Editing a minibinder against a phage protein

The target is a phage protein from Enterobacterales, and the sequence used here may be just one domain of it.

Target sequence: MEMKMEQVTTLSLVEVSEATDTARARSEVLIENRATGVIIPGKVLEAAIKVDEGHYLLFVTDDIVFEEALTILLIDCSHGVLEKVVIGGAYTSGYFEGLTVSSNSASFRFIGDTNWTVRVSESPMIKLPFSDPRGVKRPIGLRKYIDISANPAPARADGSR

Starting design, a 78-residue minibinder: MELPISDEENERIVRSEDPVLALREFLISNFPDVFPGSPESERLLEALEEQLRYYLENDPEARRLRREAEREFRRRRQ

The site lies in the target's loops, mainly P124 to F130 and I140 to Y145. It is largely hydrophobic, with positive charges at K127 and R143. The binder meets it chiefly through its N-terminal loop and helices 1 and 3. Every structure and binding outcome here is predicted rather than measured. Each round edits the running best, which at first is the starting design.

Round 1. Q: What follows from M to I at position 1 and L to N at position 48? The binder's M1 rests on target L128, and its L48, in helix 3, on target P129. A: Computed binding goes down sharply, and the edits are dropped. No reliable complex is predicted. A polar amide probably suits the proline ring less well than leucine does, though either edit could be responsible.

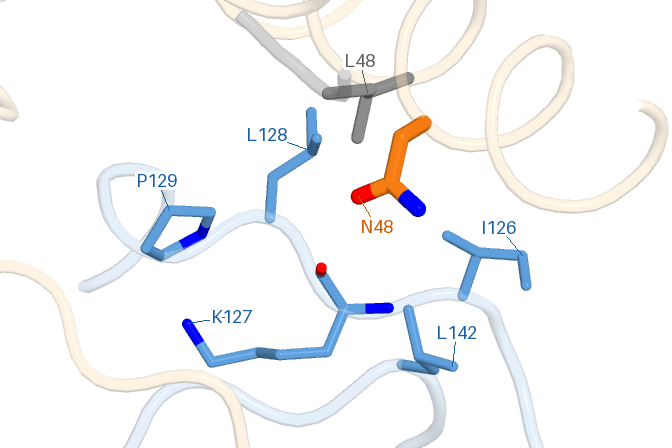
L to N at position 48 near target I126, P129 and L142, with the old side chain gray, the new one orange and target residues blue. Throughout, dashed lines are the polar contacts of just the one model drawn; the description keeps to bonds found in a majority of the models.

Round 2. Q: Binder Q51, in helix 3, hydrogen-bonds to the backbone of target K127, while the binder's loop residue D59 touches target I140. How do Q to S at position 51 and D to L at position 59 fare? A: This variant is expected to be a much weaker binder and is set aside. Its placement is uncertain. Serine may be too short to reach the target backbone, but its effect is not isolated.

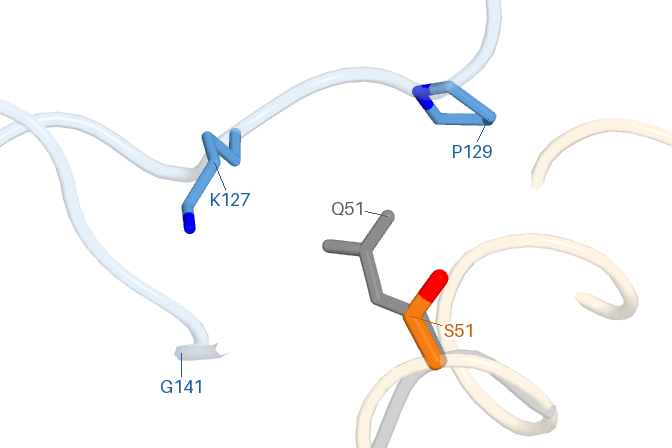
Q to S at position 51, overlaid on the earlier pose, with target K127, P129 and G141.

Round 3. Q: What about I to M at position 5 with Q to E at position 51? The binder's loop residue I5 makes a backbone hydrogen bond with target P124 and contacts target I126 and R143; binder Q51 bonds to target K127. A: Computed binding falls steeply, so the starting design stays. The new contacts cannot be read with confidence. One possible cause is that charged glutamate cannot donate a hydrogen bond as glutamine can.

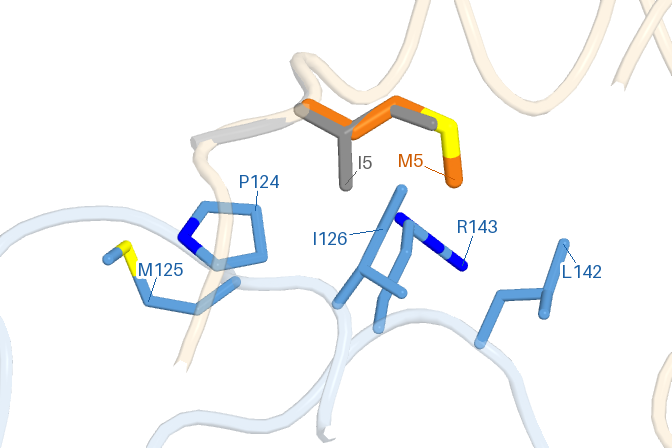
I to M at position 5, with target P124, I126 and R143.

Round 4. Q: The binder's loop residue L3 lies against target I126 and pairs with its backbone, next to where binder Q51 meets target K127. What comes of L to F at position 3 and Q to N at position 51? A: A weaker binder is expected, and neither edit is kept. No dependable bound arrangement emerges. The ring may crowd target I126, or the shorter amide may not reach its partner.

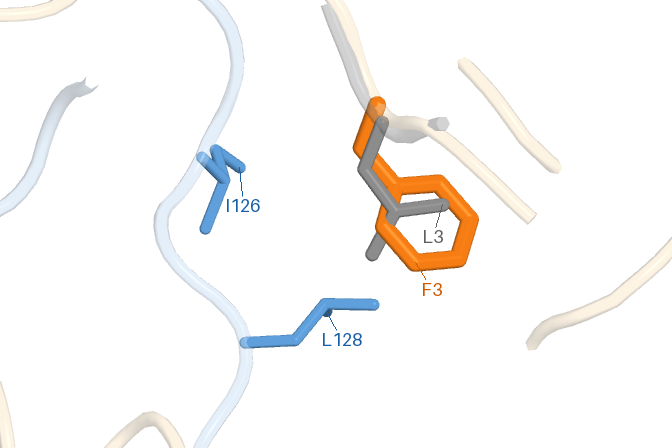
L to F at position 3, beside target I126 and L128.

Round 5. Q: How does the design take L to D at position 3 and Y to L at position 55? Binder L3 contacts target I126, and binder Y55, in helix 3, covers target I140 and G141. A: Computed binding goes far down, and both edits are discarded. The binder cannot be placed reliably. A charge against isoleucine is plausibly costly, as is losing the broad tyrosine ring.

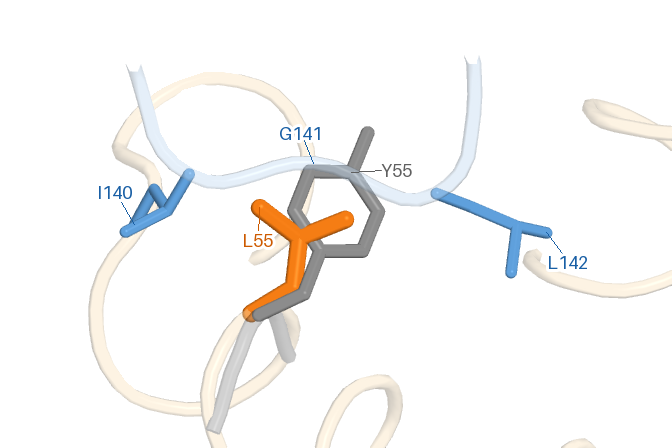
Y to L at position 55, overlaid on the earlier pose, with target I140, G141 and L142.

Round 6. Q: The binder's loop residue S6 has no steady partner on the target, and its L27, in helix 2, only grazes target I126. What do S to T at position 6 and L to M at position 27 do? A: Computed binding goes up, making this the running best. T6 brushes target R143, and M27 settles against target I126. Binder A47 also gains contact with target F130, and binder Q51 adds a hydrogen bond to the backbone of target G141. Methionine's longer, flexible chain may fill a gap, although the credit cannot be divided between the edits.

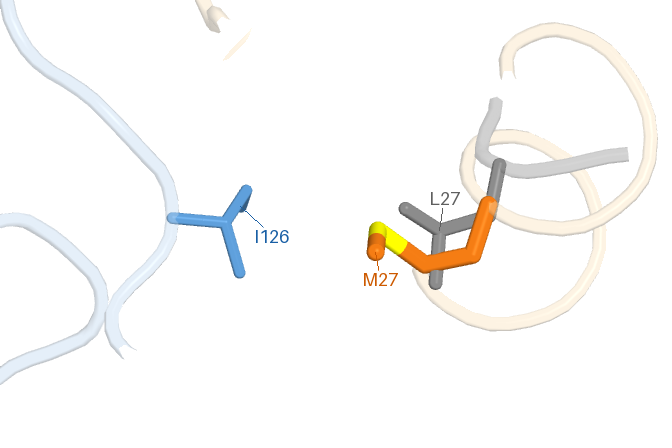
L to M at position 27, beside target I126.

Round 7. Q: Binder Y54, in helix 3, leans on target I140. What is the effect of Y to A at position 54? A: The variant is expected to be a stronger binder and becomes the running best. A54 still contacts target I140, while binder Y55 no longer does. The ring appears dispensable, and removing it may let the helix sit more comfortably, but the contacts alone do not explain the gain.

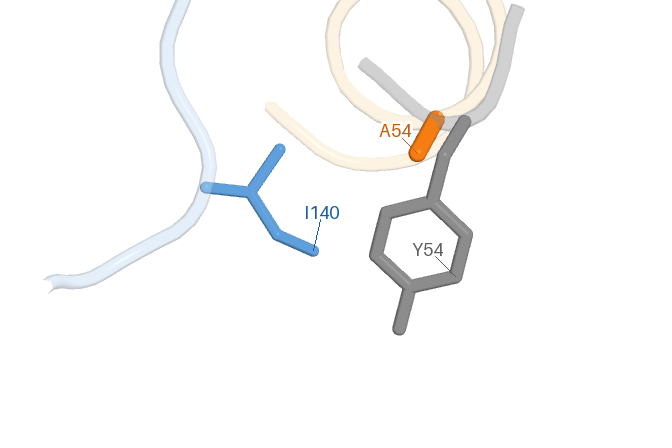
Y to A at position 54, beside target I140.

Round 8. Q: What happens with I to V at position 5 and Q to A at position 51? Binder I5 bonds to target P124 and touches target M125, I126 and R143; binder Q51 bridges the backbones of target K127 and G141. A: There is a large drop in computed binding, and the running best stands. V5 keeps the same partners, whereas A51 has no lasting target contact. That points to the missing glutamine hydrogen bonds as the likelier cause, without clearing valine.

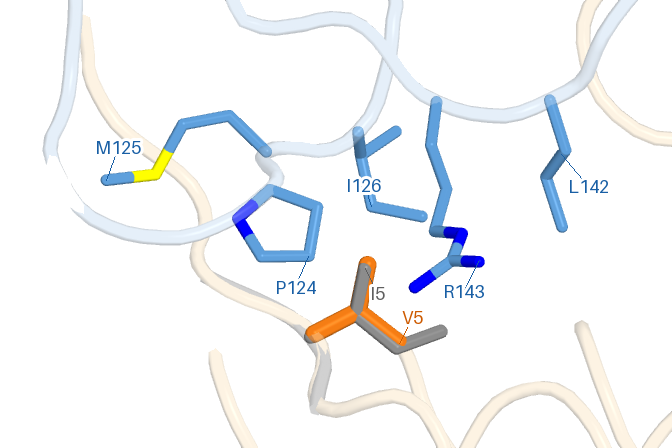
I to V at position 5, with target P124, M125, I126 and R143.

Round 9. Q: The binder's loop residue F35 skims target L128, and its L48 sits against target I126 and P129. Where do F to V at position 35 and L to W at position 48 lead? A: A far weaker binder is expected, so the edits are dropped. The prediction gives no trustworthy complex. Tryptophan may be too bulky for this space, and losing phenylalanine could also matter.

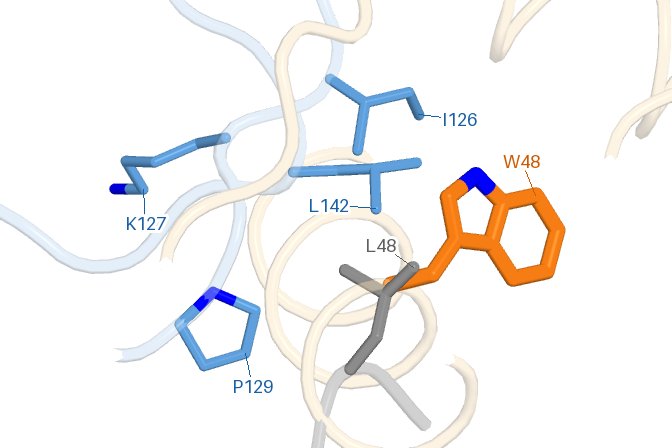
L to W at position 48, overlaid on the earlier pose, with target I126, P129 and L142.

Round 10. Q: How do L to I at position 3 and A to L at position 54 compare with the running best? Binder L3 touches target I126 and L128, and binder A54 touches target I140. A: Computed binding is essentially unchanged, and the edits are not adopted. I3 keeps the backbone bond and contact with target I126 but loses L128, and L54 only brushes target I140. Binder F26 gains contact with target I126, while binder E2 leaves target M125. These shifts may offset one another.

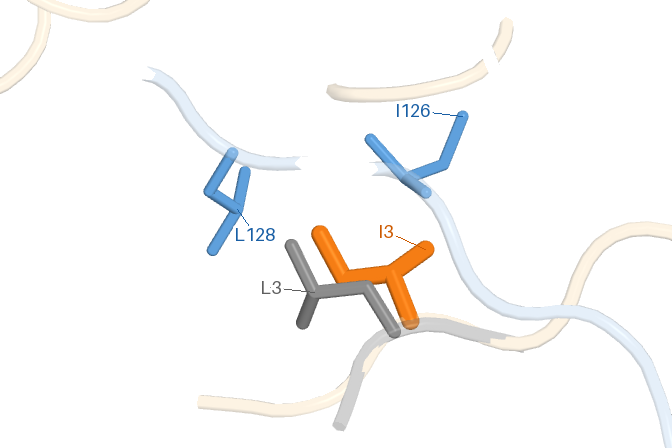
L to I at position 3, beside target I126 and L128.

Round 11. Q: Binder D7, in helix 1, forms a salt bridge with target R143, and binder L52, in helix 3, lightly touches target L142. What results from D to Q at position 7 and L to D at position 52? A: Computed binding goes down a long way, and neither edit survives. The bound geometry is uncertain. Neutralizing the arginine's partner and putting a charge near leucine could each do harm.

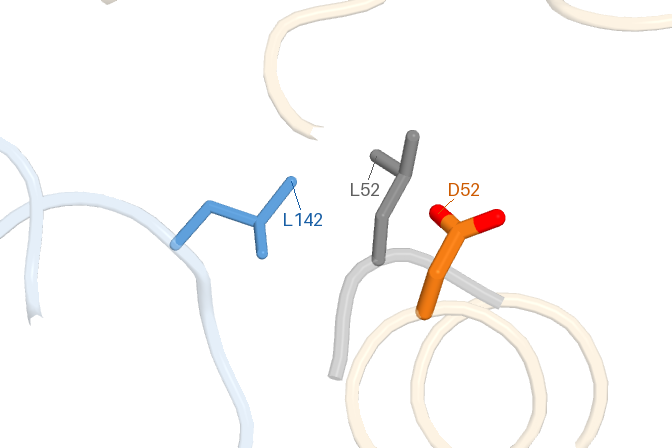
L to D at position 52, beside target L142.

Round 12. Q: What does P to V at position 4 do? Binder P4, in the N-terminal loop, rests against target M125. A: The result is expected to be a much weaker binder, so proline stays. No convincing placement is found. Since valine is also hydrophobic, proline's ring shape or its restraint of the backbone may be what counts.

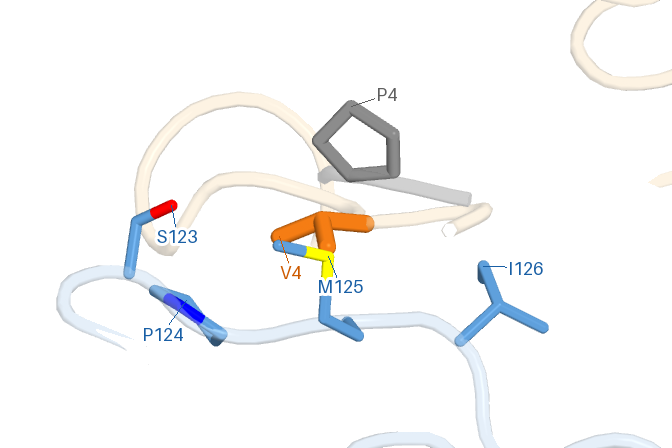
P to V at position 4, overlaid on the earlier pose, with target P124, M125 and I126.

Round 13. Q: The binder's loop residue E2 lies along target M125, and its D7 pairs with target R143. How about E to H at position 2 and D to A at position 7? A: Computed binding drops heavily, leaving the running best in place. The modelled complex is too uncertain to interpret. Alanine cannot form the salt bridge, a plausible cause, though histidine may contribute.

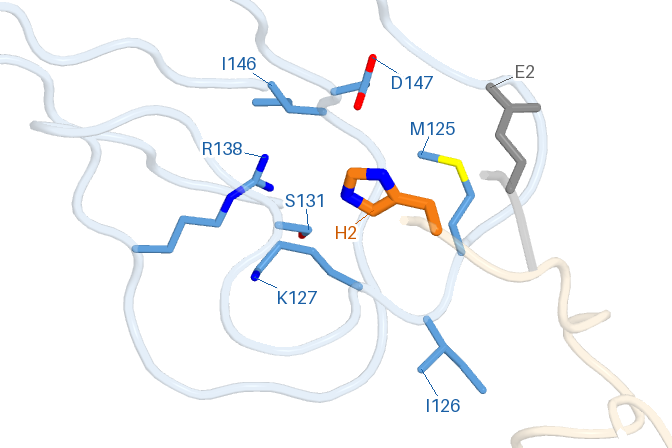
E to H at position 2, with target M125, I126 and K127.

Round 14. Q: What follows from M to Q at position 27 and L to I at position 48? Both binder residues contact target I126, and L48 also meets target P129. A: This is expected to be a far weaker binder and is not kept. Its position on the target is unresolved. Glutamine brings polarity to a hydrophobic contact and isoleucine branches closer to the backbone; either might spoil the fit.

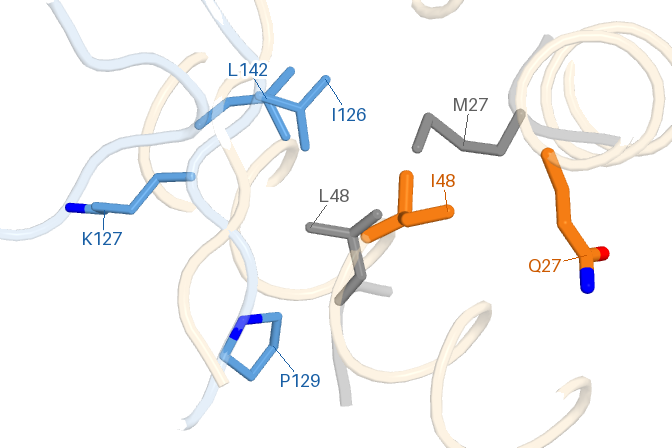
M to Q at position 27 and L to I at position 48, overlaid on the earlier pose, with target I126, P129 and L142.

Round 15. Q: Binder N10, in helix 1, contacts target R143, while binder N58, in helix 3, just reaches target I140. What comes of N to T at position 10 and N to E at position 58? A: Computed binding goes up, and both edits join the running best. T10 keeps the contact with target R143 and adds a hydrogen bond to it, while E58 lies more fully against target I140. A well-placed hydroxyl and glutamate's longer chain may both help, but neither is tested alone.

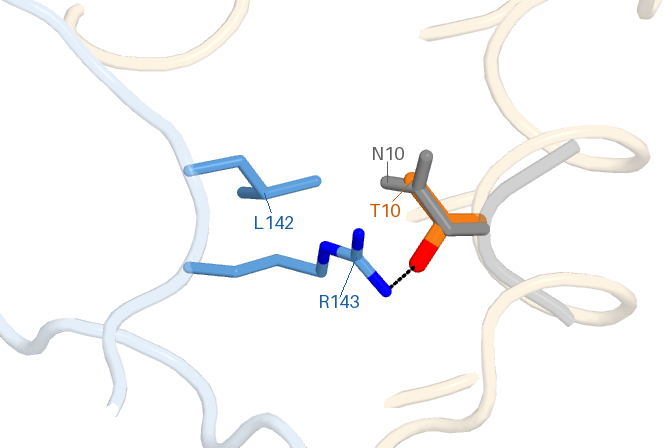
N to T at position 10, beside target L142 and R143.

Round 16. Q: With binder P4 still against target M125, how does P to N at position 4 fare? A: A much weaker binder is expected, and the edit is dropped. N4 leaves target M125 and only grazes target P139. Binder L23, L44 and E58 lose their contacts with target L142, P129 and I140, respectively. Together with the valine result, this suggests that proline holds the loop in a shape that positions the wider interface.

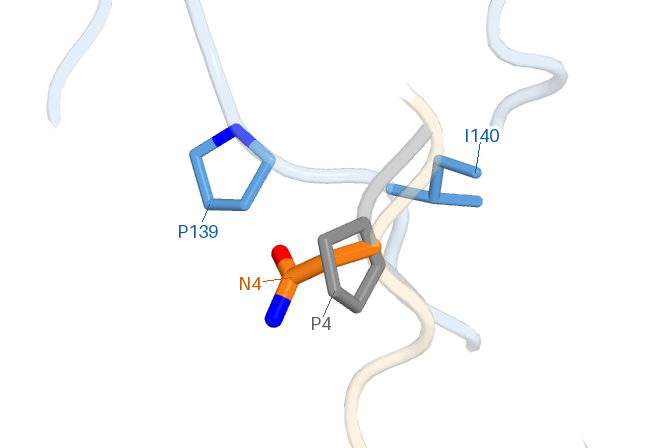
P to N at position 4, with the old binder overlaid on the new pose, near target P139 and I140.

Round 17. Q: What is the effect of D to M at position 7, where the binder forms its salt bridge with target R143? A: Computed binding goes down sharply, so aspartate stays. M7 still touches target R143, but the salt bridge is gone, as is the hydrogen bond from binder T10. The negative charge probably matters, which also fits the rounds that put glutamine or alanine here.

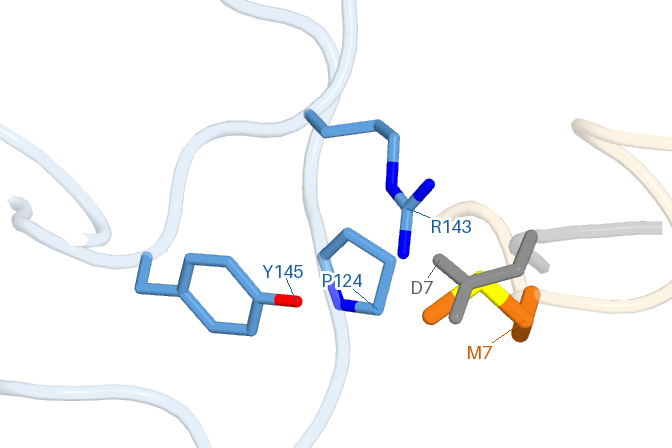
D to M at position 7, with target P124, R143 and Y145.

The overall best is the design from round 15, which is expected to be a much stronger binder than the start. It carries S to T at position 6, L to M at position 27, Y to A at position 54, N to T at position 10 and N to E at position 58.

Final sequence: MELPITDEETERIVRSEDPVLALREFMISNFPDVFPGSPESERLLEALEEQLRAYLEEDPEARRLRREAEREFRRRRQ

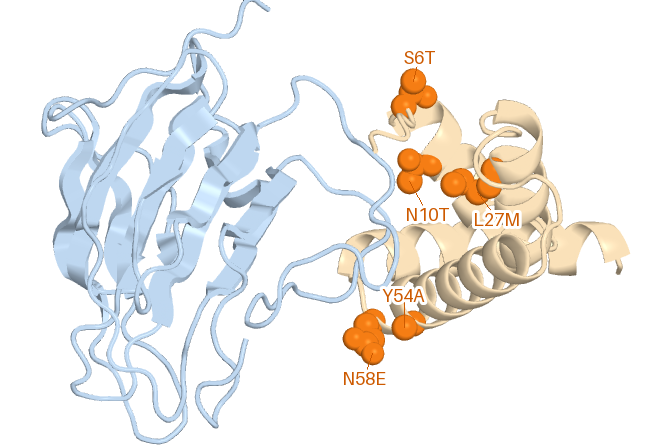
The whole final complex, with the target pale blue, the binder pale orange and side chains that differ from the start as orange spheres.

Against this target, the predictions favor a binder whose N-terminal loop pairs with the backbone of target P124 and I126, with aliphatic side chains at binder positions 3 and 5 and proline between them. They favor aspartate at binder position 7 for target R143, and glutamine at binder position 51 to bridge the backbones of target K127 and G141. Around target I126 and P129 they favor hydrophobic side chains such as binder M27 and L48, while binder Y55 covers target G141 and L142. At binder position 54, alanine is preferred to tyrosine, and leucine appears tolerated. The binder's T6 with M27, and T10 with E58, are supported only as pairs.

The clearest things to avoid in the binder are replacing P4 and removing the charge at position 7. Every variant that alters Q51 also lowers computed binding, though always alongside another edit. With the same caveat, the predictions disfavor polar, bulkier or differently branched residues at position 48, glutamine at position 27, and negative charge at positions 3 and 52.